# Mutating a minibinder against ribosomal protein uS7

The target is small ribosomal subunit protein uS7 from Pseudomonadota. Its site spans helices, strands and the C-terminal tail, and the 94-residue helical binder meets it mainly through helices 1 and 3.

Target sequence: MSRKSVFNKKSILPDIKFNSILVSKFINLVMISGKKTLAESIVYYALDVLSNNTNKSHLESLENVLNNVRPVIEVKSRKIGGSIYQIPIEVKLDRGNTLAIRWIISFAKKRNEKFNIKIKLSNELLDALNNKGLSIKKRNEIYKIANANKAFAHYRW

Starting binder: DDEEDSELLEFFFLLFEQGIIEFRKNNPGISDEKYEEMQEFAKLMVKYVKEVFKKEGYDKALEAYLSLIQVFIKALKNGKMSLREAFEEYKKQQ

Predicted complex (target, then binder):
């Protein structure tokens, strides 16, 4: 395993409980004002709720949720005027788990329920698992926009 | 989150611009003047939708974006007014 092949803006250590880079990213995105222990408590609680609901491991359950939330937009490469214009739509959106996790956290905070954040996060994760909730609505909104632009682009005038 | 919403709007503007490029590729008989009209409409839409975002928030900006795509398509099909005229007519009704 090459140490030089792992380069990004910030090196991330795996989380303490699951030894997962993905869970560590989740904790970092929840964390406010450097309060890592609180963020860990929130994330681990929500993952326990999720895992108990799915009867699968915490990591497997989280990956299932993220597969539902991540937008997947097909890219079509076209050659125009002898030049190649390849702008993958997925590349323009911050693809991968970080975007999906940010949506889940942001929309969990926006839930109208009178619960603390760990419960609201649990509820958003469970909703996303079932293709419901605000995170899924955001994904569907992106698909709606992409479809609208694709439809006119293919119109024969 | 205003930053995330702003990034999403920028992505949607890119999709519209790419749609115009693909439209011209699929309609090679379109005049250079009409193509420039389409590009001008995109610039006007970007400016207007950003103003709506600042004043009324993301949901209203997205509504304006989708409405303006329909105005664009209708004016292209109809041909009775320029794309700029169609844009200005939309603004008057808001």
């Amino acid at each position: 395993m090459s140490r030089k092949s792992v380069f990004n803006k910030k090196s991330i250590l795996p989380d303490i409980k699951f030894n997962s880079i993905l869970v560590s990213k989740f904790i970092n995105l929840v964390m406010i004002s450097g309060k890592k222990t609180l963020a860990e408590s929130i994330v681990y609680y929500a993952l326990d709720v999720l895992s108990n609901n799915t009867n699968k491991s915490h990591l497997e359950s989280l990956e299932n949720v993220l597969n539902n939330v991540r937008p997947v937009i097909e890219v079509k490469s076209r050659k125009i005027g002898g030049s190649i214009y390849q702008i993958p739509i997925e590349v323009k959106l911050d693809r991968g788990n970080t975007l999906a996790i940010r949506w889940i956290i942001s929309f969990a905070k926006k839930r109208n329920e009178k619960f603390n954040i760990k419960i609201k996060l649990s509820n958003e994760l469970l909703d996303a698992l079932n293709n419901k909730g605000l995170s899924i609505k955001k994904r569907n909104e992106i698909y709606k926009i992409a479809n609208a632009n694709k439809a006119f682009a293919h119109y024969r005038w | 989150d205003d930053e995330e919403d702003s990034e999403l709007l920028e992505f949607f503007f890119l999709l519209f611009e790419q749609g115009i490029i693909e439209f011209r590729k699929n309609n090679p008989g379109i005049s250079d003047e009409k193509y420039e009209e389409m590009q001008e409409f995109a610039k006007l839409m970007v400016k207007y939708v950003k103003e709506v975002f600042k004043k009324e928030g993301y949901d209203k900006a997205l509504e304006a974006y989708l409405s303006l795509i329909q105005v664009f398509i209708k004016a292209l099909k109809n041909g009775k007014m320029s794309l700029r005229e169609a844009f200005e007519e939309y603004k008057k009704q808001q």

All structures and binding outcomes here are computed, not measured. Each mutant is made from, and compared with, the baseline, the best design so far. Residues are the binder's unless marked as the target's.

## 1. L15N and Y58D

This change is predicted to hurt binding badly. In the baseline, L15 rests against target I89 and Y58 hydrogen-bonds to target E141. The mutant has no reliable pose. Lost hydrophobic contact or a new negative charge near target E141 could be responsible.

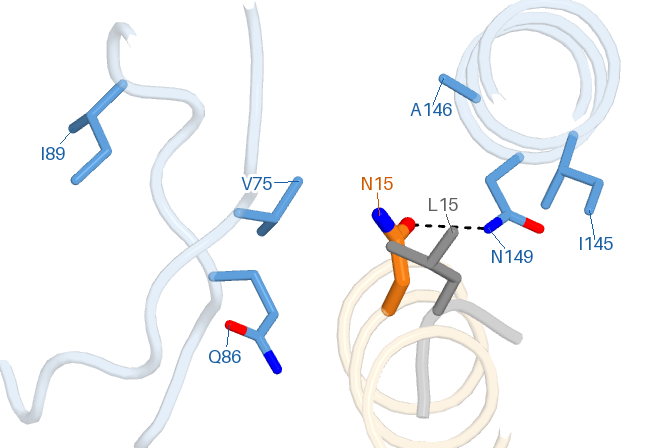
L15N near target I89, I145 and N149, with the old side chain gray, the new one orange and target residues blue. Only one of the repeated predictions is pictured each time, with dashes for its possible hydrogen bonds; the text counts only contacts that most of the models share.

## 2. G19N and F23V

The predicted outcome is a large loss, with no dependable complex. G19 grazes target F152 and A153, while F23 lies against target Y155 and W157. Asparagine may crowd the first spot, and valine may underfill the second.

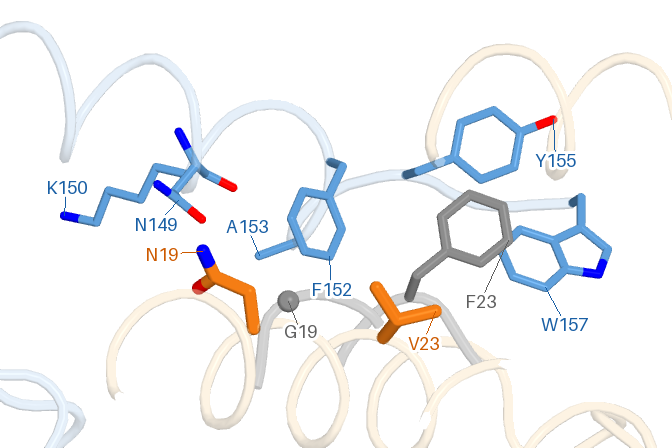
G19N and F23V near target F152, A153, Y155 and W157.

## 3. L8Y, L14W, L62H and F72A

Of baseline and mutant, the better predicted binder is the baseline, by far. L8 touches target K138, L14 target K92, L62 target E141 and I145, and F72 target F152. These nonpolar contacts are all reshaped at once, and the mutant's uncertain placement leaves the cause unresolved.

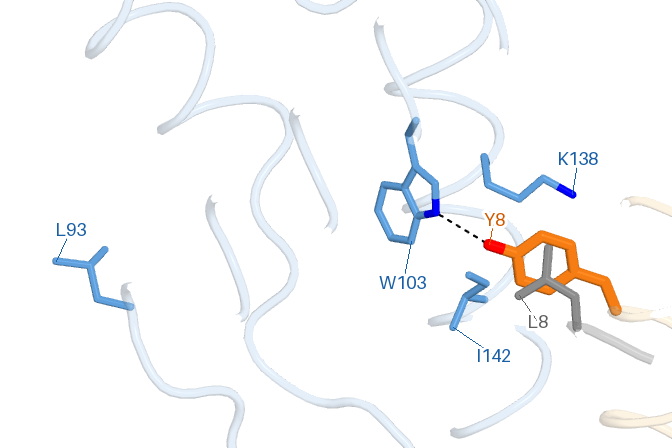
L8Y near target W103, K138 and I142.

## 4. L8D, F23L, Y58E and K77I

These mutations sharply weaken predicted binding, leaving no credible pose. They put acids where L8 meets target K138 and Y58 meets target E141. They also replace F23 and K77, which both contact target Y155. Charge repulsion and poorer packing are both plausible.

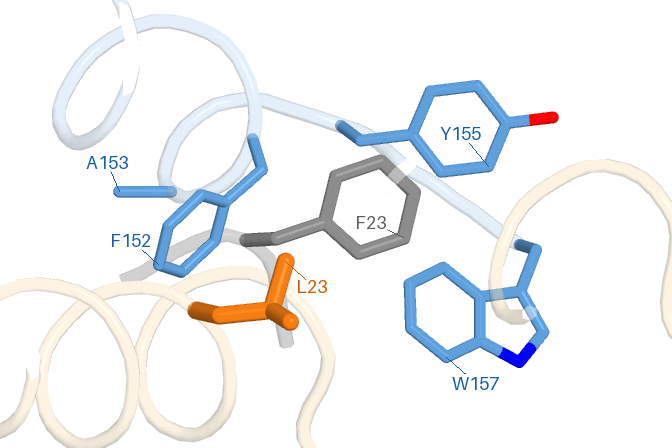
F23L near target F152, Y155 and W157.

## 5. G19V and K34F

The computed result is a heavy loss, and the binder cannot be placed reliably. K34, in helix 2, normally touches target W157. Both replacements of G19 fare badly, suggesting little room beside target F152 and A153, although neither is tested alone.

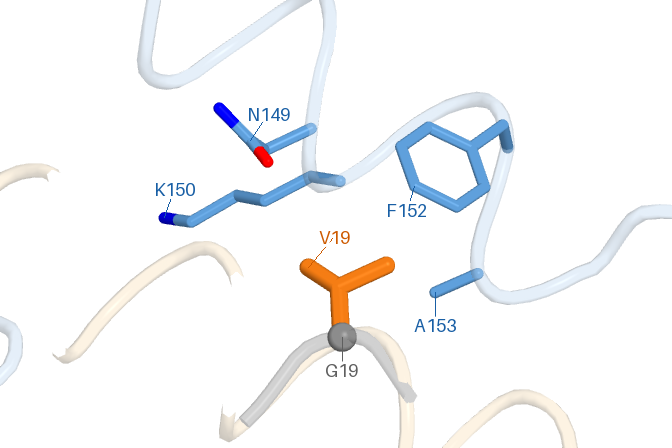
G19V near target F152 and A153.

## 6. F72M

Neither design is clearly the better predicted binder, so the starting design remains the baseline. M72 keeps the contact with target F152, which M38 now also reaches. A flexible hydrophobic chain apparently serves about as well as a ring here.

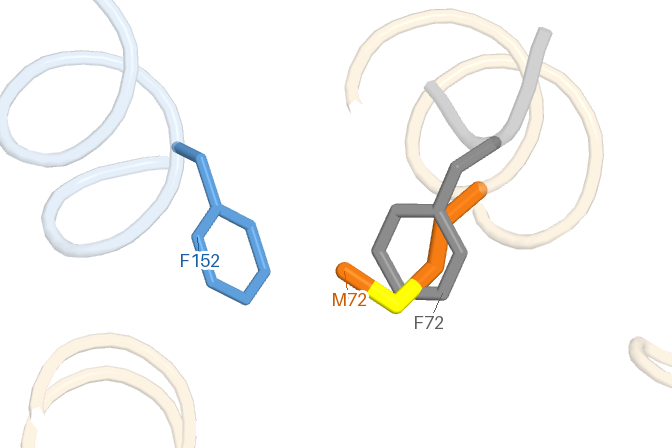
F72M beside target F152.

## 7. D5E, F11L, Q39M and I69F

This set improves predicted binding and becomes the baseline. The binder shifts, and the salt bridge from position 5 moves from target K138 to target R102. L11 retains target I73 and L93 but releases target I89. Position 39 makes no consistent contact as either residue.

Where I69 only brushes target N149, F69 lies against target A148, N149 and F152. Elsewhere, E3 pairs with target R95, while I30 and K34 leave target W157. The larger ring plausibly fills unused space, but no single mutation can be credited.

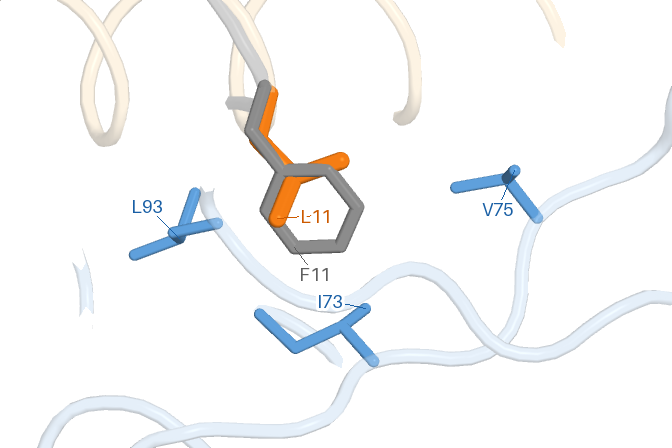
F11L near target I73, V75 and L93.

## 8. L14A and F16Q

The predicted outcome is a wash, and the pair is not kept. As the pose moves, position 14 trades target V75 for target Q86 and P88. Q16 gives up target F152 and only skims target N149. A new salt bridge from D2 to target K110 may offset the broken one between E3 and target R95.

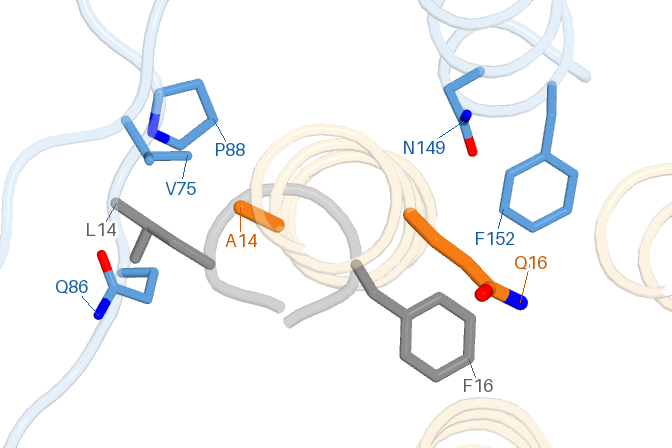
L14A and F16Q near target V75, Q86, P88, N149 and F152.

## 9. Y65M

The baseline is much the better predicted binder. Y65, in helix 3, hydrogen-bonds to target N149, whereas M65 makes only glancing contact with target I145. E3 also loses target R95, and new packing on target I73 and F152 does not compensate. Tyrosine's rigid ring, its hydroxyl or both seem to matter.

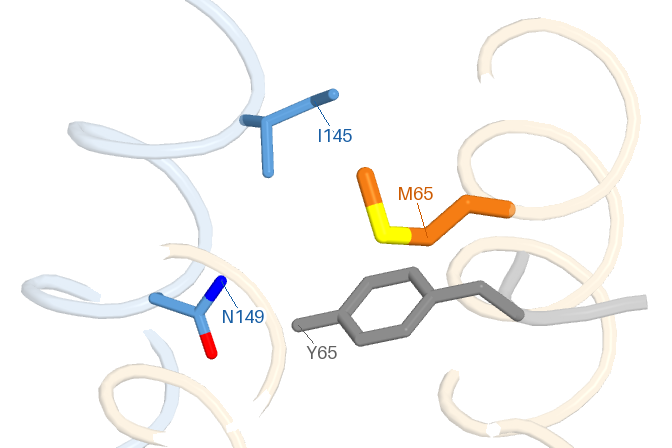
Y65M near target I145 and N149.

## 10. L76W and K77Y

This change hurts predicted binding. W76 keeps the contact with target W157 and adds target Y155, but Y77 holds neither of these, whereas K77 touches both. E7 also loses its hydrogen bond to the backbone of target D94. Two bulky rings may fit the tail less well than leucine and flexible lysine.

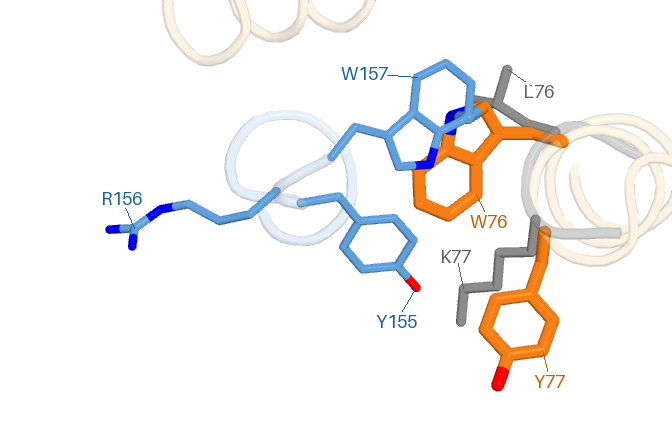
L76W and K77Y near target Y155, R156 and W157.

## 11. E4I

The predicted outcome is a gain, and the mutant becomes the baseline. E4 touches target R95, T98 and L99 and forms a salt bridge with target R102. In a shifted pose, I4 instead sits against target W103 and F107. L8 also reaches target W103, and E5 switches its salt bridge from target R102 to target K138.

This mutation acts alone. Covering the aromatic patch with a hydrophobic side chain appears to be worth more than the lost ion pairs, including that of E3 with target R95.

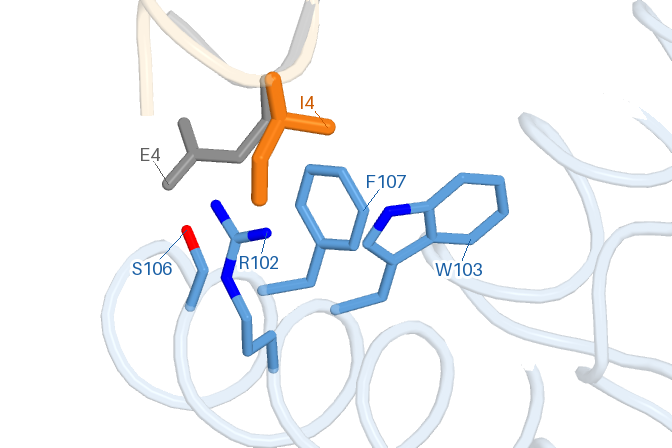
E4I near target R102, W103 and F107.

## 12. L11I and N26D

The better predicted binder is the baseline, by a wide margin. L11 spans target I73, E74, V75 and I142, but I11 keeps only target I73. D26 hydrogen-bonds to target H154 in place of the backbone of target A153, and I4 loses target F107. Isoleucine's earlier branch point may shorten its reach, though D26 could contribute as well.

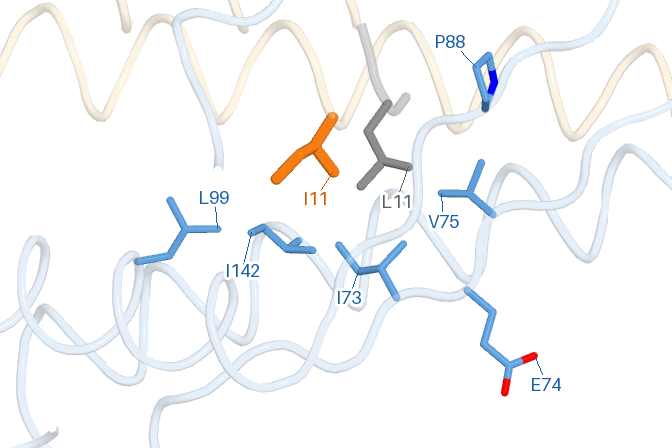
L11I near target I73, E74, V75 and I142.

## 13. L14A and L15I

This pair helps predicted binding and is carried forward. A14 keeps target Q86 while releasing target V75 and I87. Position 15 retains target I73 and exchanges target A146 for target I145 and N149. N26 gains a backbone hydrogen bond to target R156.

Better hydrophobic fit at position 15 is plausible, but I15 is not tested alone. Y65 loses its hydrogen bond to target N149, so that bond alone may not explain the Y65M result.

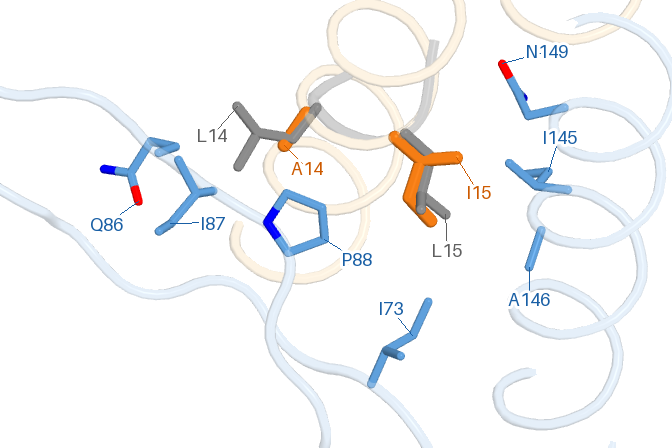
L14A and L15I near target I73, Q86, I145 and N149.

## 14. E40D

The computed outcome is a wash, and E40 stays. Neither acid makes lasting contact with the target from this helix 2 position, so shortening the side chain probably matters little.

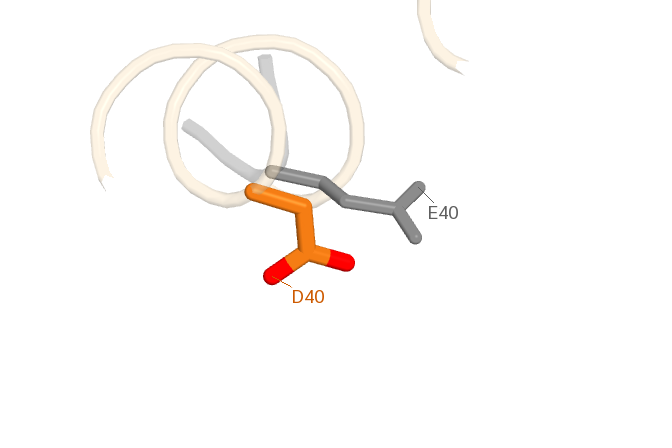
E40D, with no target residue close enough to be drawn.

## 15. E7N, F12M, N27D and Y58I

The baseline is by far the better predicted binder, and the mutant has no trustworthy pose. E7 only grazes target V75 and R102, but F12 covers target E141, I142 and I145. N27 hydrogen-bonds to the backbone of target Y155 and W157, and Y58 to target E141. The mutations remove rings and side-chain hydrogen-bond donors together, so their effects cannot be separated.

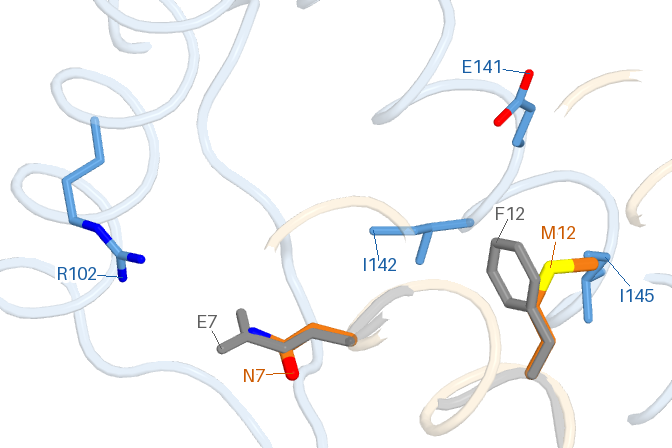
E7N and F12M near target R102, E141, I142 and I145.

## The final design

The best design is mutant 13, predicted to bind far better than the start, with a confidently modelled interface. It carries E4I, D5E, F11L, L14A, L15I, Q39M and I69F.

Final binder: DDEIESELLELFFAIFEQGIIEFRKNNPGISDEKYEEMMEFAKLMVKYVKEVFKKEGYDKALEAYLSLFQVFIKALKNGKMSLREAFEEYKKQQ

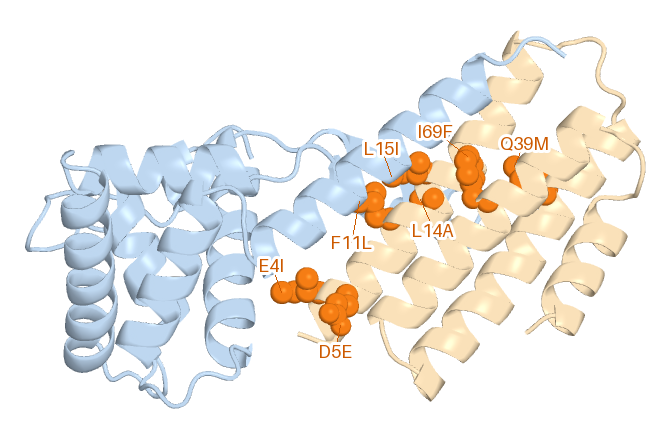
The final complex, with the target pale blue, the binder pale orange and side chains that differ from the start as orange spheres.

## What the target wants

The predictions favor a hydrophobic face on helix 1. I4 covers target W103 and F107, L8 and F12 meet target I142, and L11 and I15 meet target I73. Target F152 takes a nonpolar cluster including I20, F23, F69 and F72, with methionine tolerated at 72. Tyrosine is favored at 65, against target I145.

Polar contacts border this core. E5 pairs with target K138, D59 with target K137, and Y58 hydrogen-bonds to target E141. N26 and N27 hydrogen-bond to the backbone of the target's tail, while L76 and K77 lie against its rings.

The predictions argue against an acid at 4 and methionine at 65. They also caution against enlarging G19, shrinking F23, replacing Y58, combining L11I with N26D, or placing rings at both 76 and 77, although that evidence comes only from combined mutations.